Engineering an antibody Fv against an Aricia agestis protein

The target is ejaculatory bulb-specific protein 3-like, from Aricia agestis.

Target sequence: MTSAYDDIDDNFDHNSQLNDIKQLRQLLDCFLDKGYCTEVESHIKAHLPDQIITNCQNCDTVQKHFARIFFNNVKKNFPEEYEEYKKKYDLDGKHLESLEKAISTF

Starting Fv, numbered sequentially along each chain: VH: QVQLQESGPGLVKPSQTLSLTCTVSAYSITSFGQWNWIRQHPGKGLEWIGYIASSGFTKYNPSLKSRVTISRDTSKNQFSLKLSSVTAADTAVYYCARSLGLLVLDSWGQGTTLTVSS VL: DIQMTQSPSSLSASVGDRVTITCRASQNIYIFLAWYQQKPGKVPKPLIYSADTLLSGVPSRFSGSGSGTDFTLTISSLQPEDVATYFCHQELRSPYTFGAGTKLELK

Backbone model:
């Protein structure tokens, strides 16, 4: 299998997808094990632990932009689910603030 | 084809702790979803009590939070409700239910009636 | 807490009638609204989620509409098996509150 970072191909406007509140919630449900994942969403989800721990070191520019929009829109629209996301993916609480700083300009 | 079945006492005395168990068949409670408790008061509507997600994360109705604990036993494929310090206001039919995604409660148990009486 | 106000609390209608039930949220819930049917002596069953999306197996005479704070469940042509209490349920923010219900009866 090729790297899922390589398989996250942005032939699609991430701003449109992440700005649609229903699509954003469906993506978040996938990440939180609350709903089904599409094939693309499964690839993204599989790399979330590495992405968070490494400050997106292995992300390209498109993936960093995707992550920045995702965090901004989730915190704005689904603050309770953002707390759940942190408990699932940043167990020790040390990484998400650093990640958000690292991607803040992308 | 997931199946849920509540079990527990039908009668509890005031100030005691209600303990109910939901047994889940044909679907693992560690697969994706949320495992909810909901109650229906006599002549009234439905009230969401809380859930335990398949990940183990719990969320509770703030009005009940000080008295409620939802837990699971993954080896028995069961999840449970404890509600402490019950009063007559807790008399209701108690349901367990699975939700997928946005709390769409797609599978319900048959319900079990709890009466709080001296 | 987000309050969910249903109206009417009850209604009677004849087979073939168009039936409309409304639900108002006290705050913007976008499209995060579901409708449930509870037939007499039965457990609740979901009909519609995300305001307008029918669950699999729900008859096409049921439809949902609305966004923001005002939502509608419509039965285009009432059938005898549609006698039930209908509940709306907001899915945006805990506590995930239900409306008080609308009891639908045949004339």
């Amino acid at each position: 299998m090729t790297s899922a970072y390589d398989d996250i191909d942005d032939n699609f406007d991430h701003n449109s997808q992440l700005n649609d509140i229903k699509q954003l919630r469906q993506l978040l449900d996938c990440f939180l094990d609350k709903g089904y994942c599409t094939e693309v969403e499964s690839h993204i989800k599989a790399h979330l632990p590495d992405q968070i721990i490494t400050n997106c070191q292995n992300c390209d520019t498109v993936q960093k932009h995707f992550a920045r929009i995702f965090f901004n829109n989730v915190k704005k629209n689904f603050p309770e689910e953002y707390e759940e996301y942190k408990k699932k993916y940043d167990l020790d609480g040390k990484h998400l603030e650093s990640l958000e700083k690292a991607i803040s300009t992308f | 084809q997931v199946q849920l079945q509540e079990s527990g006492p039908g009668l509890v005395k005031p100030s005691q702790t209600l303990s109910l168990t939901c047994t889940v068949s044909a679907y693992s409670i560690t697969s994706f979803g949320q495992w909810n408790w909901i109650r229906q008061h006599p002549g009234k509507g439905l009230e969401w009590i809380g859930y335990i997600a398949s990940s183990g994360f719990t969320k509770y109705n703030p009005s009940l939070k000080s008295r409620v604990t939802i837990s699971r036993d993954t080896s028995k494929n069961q999840f449970s409700l404890k509600l402490s310090s019950v009063t007559a206001a807790d008399t209701a039919v108690y349901y367990c239910a699975r939700s997928l995604g946005l709390l769409v409660l797609d599978s319900w148990g048959q319900g079990t009636t709890l009466t709080v009486s001296s | 807490d987000i309050q969910m106000t249903q109206s009417p609390s009850s209604l009677s209608a004849s087979v073939g009638d168009r039936v409309t039930i409304t639900c108002r949220a006290s705050q913007n819930i976008y499209i995060f609204l579901a409708w449930y049917q509870q037939k007499p002596g039965k457990v609740p069953k979901p009909l519609i989620y995300s305001a307008d999306t029918l669950l699999s197996g729900v008859p096409s005479r049921f439809s949902g509409s609305g966004s923001g704070t005002d939502f509608t469940l419509t039965i285009s042509s009432l059938q005898p098996e549609d006698v039930a209490t209908y509940f709306c349920h907001q899915e945006l923010r805990s506590p995930y509150t239900f409306g008080a219900g609308t009891k639908l009866e045949l004339k």

All structures and binding outcomes here come from a model, and none is a measurement.

1. Problem: What is the predicted binding outcome of VH F57Y, made in the starting design? Solution: A large reduction. In CDR-H2, F57 rests against the helical target residues E84 and K87. Tyrosine adds only a hydroxyl to that ring, yet the variant cannot be placed reliably on the target, so there are no new contacts to explain the loss. The starting design remains the current lead.

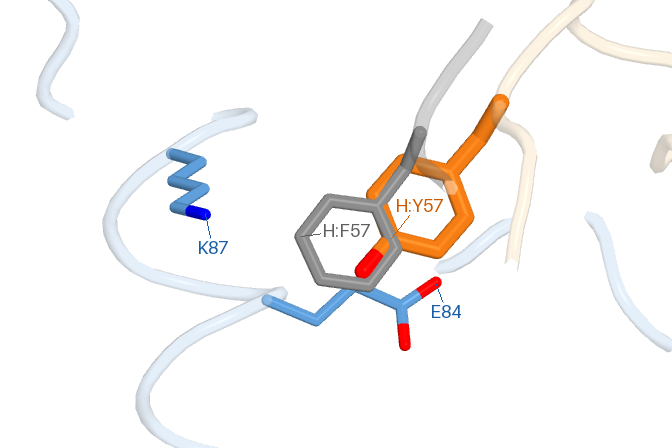
VH F57Y near target E84 and K87, with the old side chain in gray, the new one in orange and the target's residues in blue. Each close-up shows one of several predicted models, with close polar atoms joined by dashes; the text goes by what most predictions agree on, which may be fewer bonds.

2. Problem: Characterise the effect of VL L92Y on binding to the target. Solution: Favourable: predicted binding improves. L92, in CDR-L3, lies against target F78. Tyrosine keeps that contact and adds a hydrogen bond to the backbone of target N77, which a leucine side chain cannot make. Nearby, VL F32 reaches target K22, the VL E91 backbone bonds to target R25 and VL Y96 bonds to target E81, although VL S94 loses its backbone bond to target E80. An aromatic ring with a polar tip seems to suit this site, and the variant becomes the current lead.

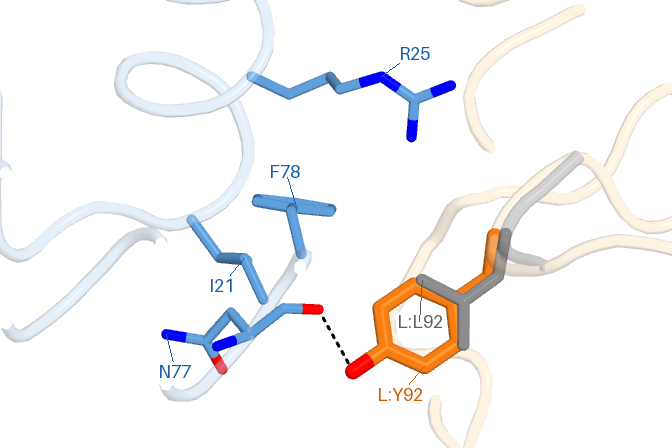
VL L92Y with target I21, R25, N77 and F78.

3. Problem: If I introduce VL E91L, does binding go down? Solution: Yes, it is predicted to drop sharply. E91, also in CDR-L3, hydrogen-bonds to target R25 through its backbone. Leucine removes a negative charge but could in principle keep that bond. No dependable complex emerges for the variant, so the contacts leave the cause open. The edit is set aside.

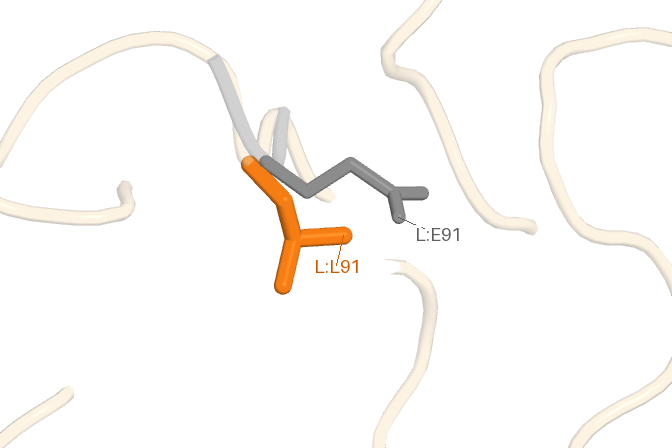
VL E91L laid onto the earlier design's pose, with no target residue close enough to be drawn.

4. Problem: Is VL F32W predicted to make the Fv bind the target better? Solution: No, it is predicted to bind much worse. This CDR-L1 phenylalanine nestles among target I21, K22, R25 and F78, where nonpolar side chains and the long stems of basic ones offer a good surface for a ring. With tryptophan, the model finds no convincing binding arrangement. The larger ring may simply not fit, and the current lead keeps F32.

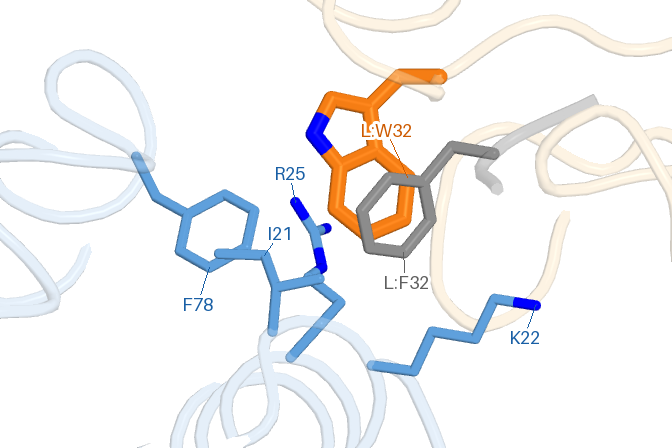
VL F32W with target I21, K22, R25 and F78.

5. Problem: Would a variant with VH Q34M and VL E91L be predicted to bind more weakly than the current lead, or more strongly? Solution: More strongly, by prediction. In CDR-H1, M34 lies against target K34 as glutamine did, and its nonpolar chain may better suit the lysine's hydrocarbon stem. VL L91 retains the backbone bond to target R25, and the backbones of VH L102 and VL Y92 now bond to that arginine too. Since E91L alone fares badly in the same lead, Q34M makes the difference in this pairing, though it is not tried by itself. Both edits enter the current lead.

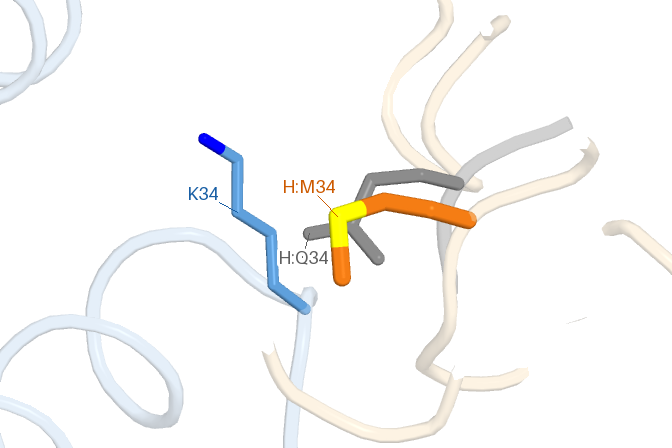
VH Q34M beside target K34.

6. Problem: Say we engineer in VH G101H and VL L91Y. Gain, loss, or no real change in binding? Solution: A large predicted loss. G101, in CDR-H3, makes a backbone-to-backbone hydrogen bond with target K34. Histidine gives this up and leans on target Q26 and Y36 instead. VL Y91 still bonds to target R25 through its backbone, but VH L102 and VL Y92 no longer do, and VH F32 loses touch with target K34. Added bulk may be pushing the loops out of place, but the blame cannot be divided between the edits. Neither is kept.

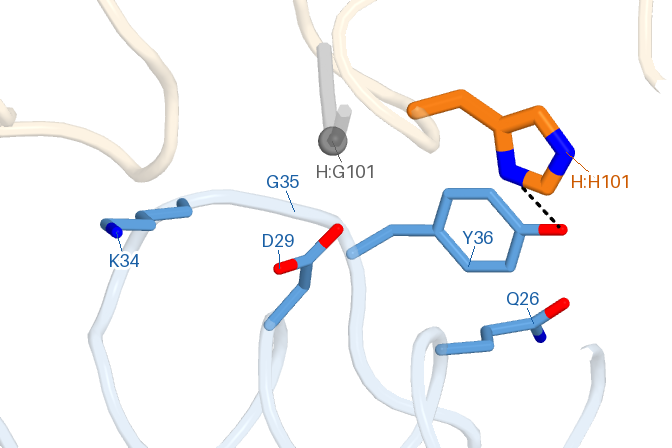
VH G101H with target Q26, D29, K34, G35 and Y36.

7. Problem: What is the binding outcome of VH G101S? Solution: A predicted reduction. Serine preserves the backbone bond to target K34 and touches target D29, but neighbouring VH L102 loses its own backbone bond to D29. Taken with the histidine variant, this suggests that even a small side chain disturbs a close approach that glycine allows. G101 stays.

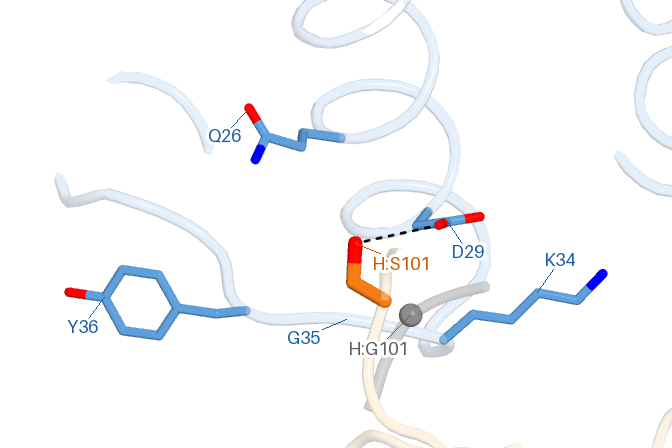
VH G101S with target Q26, D29, K34, G35 and Y36.

8. Problem: Characterise the effect of VH F32V together with VH L100Q. Solution: Unfavourable: modelled binding suffers. The CDR-H1 ring of F32 spans the target loop of D33, K34, G35 and Y36, whereas the shorter valine reaches only K34 and G35. In CDR-H3, L100 merely grazes target K34, and glutamine brushes K34 and G35 just as lightly. VH S54 gains a hydrogen bond to the backbone of target D33. Reduced coverage of the loop is a plausible cause, though neither edit is tested alone. The current lead stands.

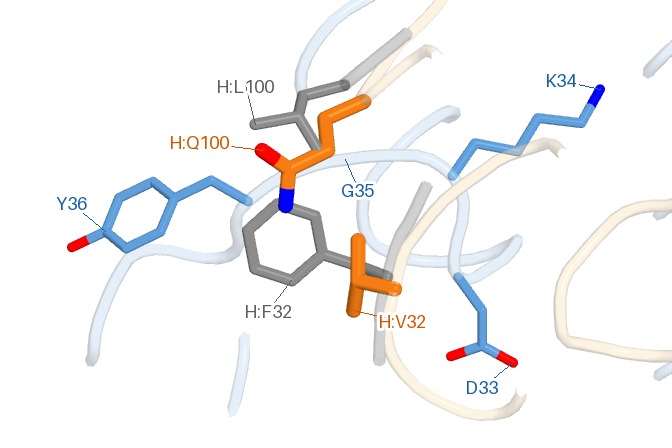
VH F32V and VH L100Q with target D33, K34, G35 and Y36.

9. Problem: If I introduce VH F57D and VH L102T, does binding go down? Solution: No, it is predicted to hold steady. D57 trades the ring's contact with target E84 for a salt bridge with target K87, while VH K59 switches a salt bridge from target E81 to E84. In CDR-H3, T102 keeps leucine's backbone bonds to target R25 and D29 and its contact with R25. It also touches D29, and its hydroxyl bonds to both residues. The extra polar contacts bring no net gain, perhaps because the edits offset each other, and the pair is not adopted.

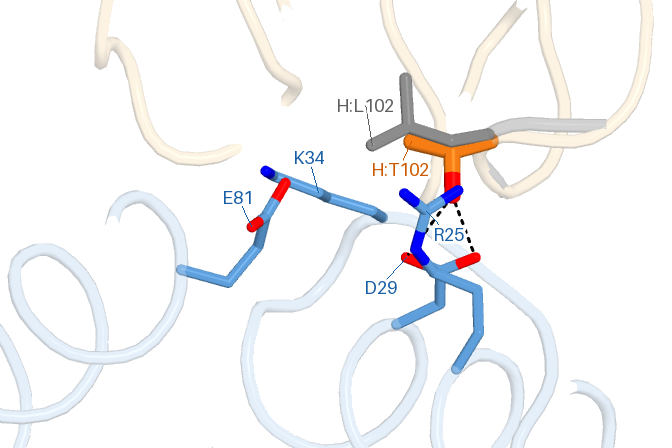
VH L102T with target R25, D29, K34 and E81.

10. Problem: Is VH F32Y predicted to make the Fv bind the target better? Solution: No, predicted binding stays about the same. Tyrosine still covers target K34, G35 and Y36, though no longer D33, and its hydroxyl finds no hydrogen-bond partner on the target. Either ring appears adequate for this loop. The current lead retains phenylalanine.

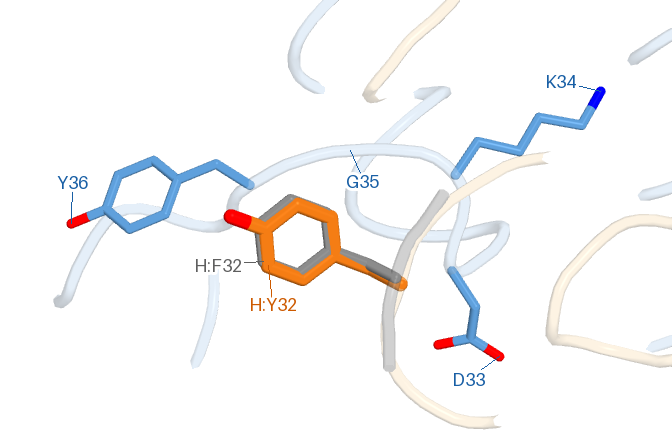
VH F32Y with target D33, K34, G35 and Y36.

11. Problem: Would a variant with VH A53I and VH L102T be expected to bind more weakly than the current lead, or more strongly? Solution: More strongly, the model predicts. A53, in CDR-H2, has no consistent contact with the target, while the larger isoleucine just reaches target L32 and K34. T102 holds the backbone bonds to target R25 and D29, stays against R25 and adds a side-chain bond to D29. VL S94 recovers its backbone bond to target E80. VH K59 loses its salt bridges with target E80 and E81, but also escapes the like charge of target K34. Because L102T is neutral when paired with F57D, and neither of these edits is tried alone, the credit goes to the pair. This variant becomes the current lead.

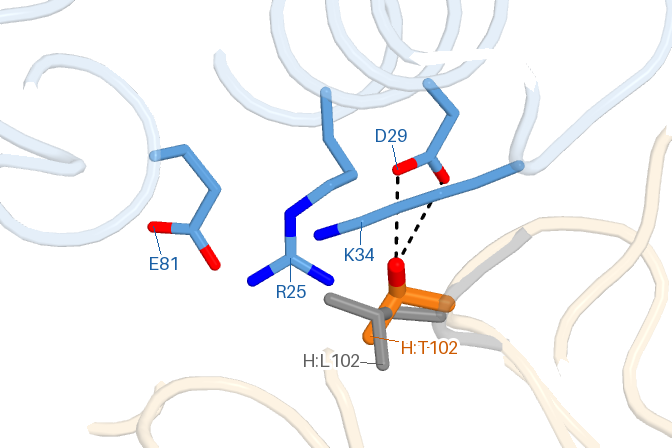
VH L102T with target R25, D29, K34 and E81.

12. Problem: Say we engineer in VH F32L and VL F32S. Gain, loss, or no real change? Solution: A large loss in predicted binding. VH L32 touches only target D33, where the ring covered K34, G35 and Y36. VL S32 makes no lasting contact, leaving the ring's place among target I21, K22, R25 and F78 empty. VH T102 loses its backbone bond to target R25, VL Y92 its bond to target N77, and VL S94 its backbone bond to target E80. VH I53 settles against target K34 and VH K59 pairs with E80 again, but these do not compensate. Losing either ring could contribute, and both edits are discarded.

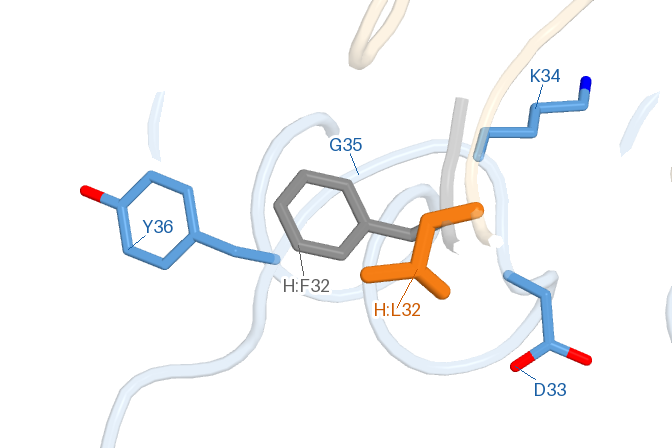
VH F32L with target D33, K34, G35 and Y36.

13. Problem: What is the binding outcome of VH S54G with VH F57L? Solution: No meaningful shift is predicted. In CDR-H2, S54 only skims target D33, and glycine gives up that faint contact. L57 rests against target E84 as phenylalanine does, which suggests that the contact does not require a ring. The current lead is unchanged.

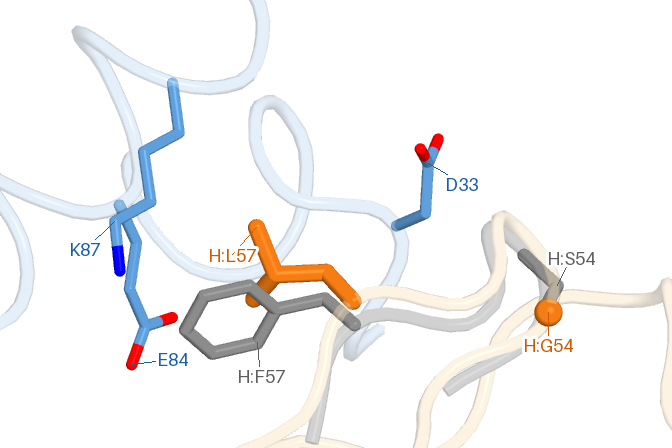
VH F57L and VH S54G with target D33, E84 and K87.

14. Problem: Characterise the effect of VH Y51N on binding to the target. Solution: Neutral: computed binding is essentially unaltered. Y51, in CDR-H2, hydrogen-bonds to target K34 and E84 and lies along K34, while the shorter asparagine keeps no regular contact. Its neighbours adjust: VH I53 meets target K34, VH S55 meets target D33, and VH F57 moves from target E84 to K88. These shifts may make up for the missing tyrosine. The edit is not carried forward.

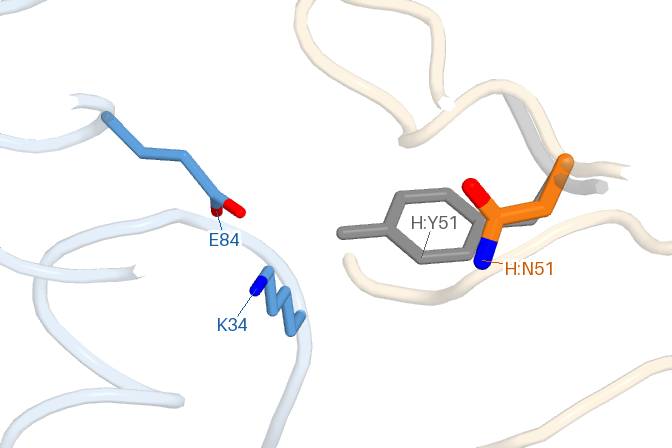
VH Y51N with target K34 and E84.

15. Problem: If I introduce VH F57Y and VH L100A, does binding go down? Solution: No, it is expected to stay level. Y57 keeps the contact with target E84, and A100 brushes target K34 and G35 as lightly as leucine does. The heavy loss with F57Y in the starting design therefore appears to depend on the surrounding sequence, and the contacts do not show why. Neither edit is adopted.

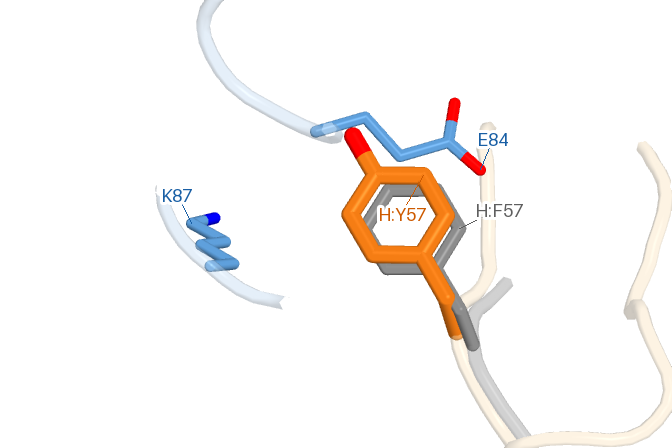
VH F57Y with target E84 and K87.

The best design overall is variant 11, which carries VH Q34M, A53I and L102T with VL E91L and L92Y. It is predicted to bind far better than the starting design, and its interface is modelled with confidence.

Final sequence: VH: QVQLQESGPGLVKPSQTLSLTCTVSAYSITSFGMWNWIRQHPGKGLEWIGYIISSGFTKYNPSLKSRVTISRDTSKNQFSLKLSSVTAADTAVYYCARSLGTLVLDSWGQGTTLTVSS VL: DIQMTQSPSSLSASVGDRVTITCRASQNIYIFLAWYQQKPGKVPKPLIYSADTLLSGVPSRFSGSGSGTDFTLTISSLQPEDVATYFCHQLYRSPYTFGAGTKLELK

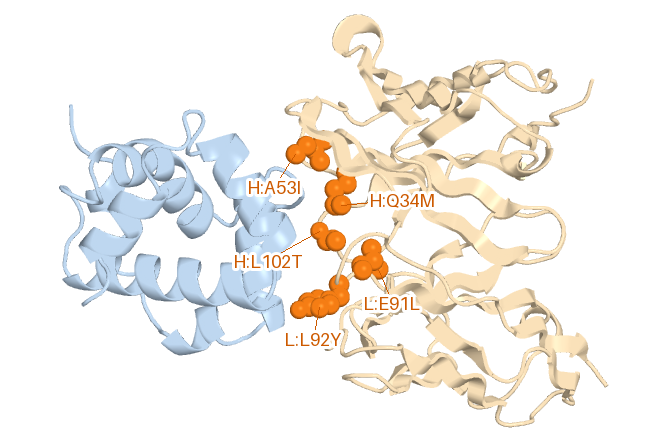
The whole final complex, with the target in pale blue, the binder in pale orange and the side chains that differ from the start as orange spheres.

What does this target want from a binder? Along the target loop from D33 to Y36, the predictions favour an aromatic ring at VH 32, methionine at VH 34 and glycine at VH 101, with VH G33 and G101 bonding backbone to backbone with the loop. At target R25 and D29, they favour backbone hydrogen bonds, made by VH 102 to both and by VL 91 and 92 to R25. Threonine at VH 102 is favoured in company with isoleucine at VH 53, and leucine at VL 91 in company with VH M34. Around target I21, K22, N77 and F78, they favour phenylalanine at VL 32 and tyrosine at VL 92.

The predictions argue against adding a side chain at VH 101, enlarging VL F32 to tryptophan, or replacing the VH and VL F32 rings with smaller groups. VH 51, 54 and 57 appear more tolerant in the later leads, and extra polar contacts do not guarantee a gain. Judge each edit in its context, since both VH F57Y and VL E91L change their predicted outcome with the edits that accompany them.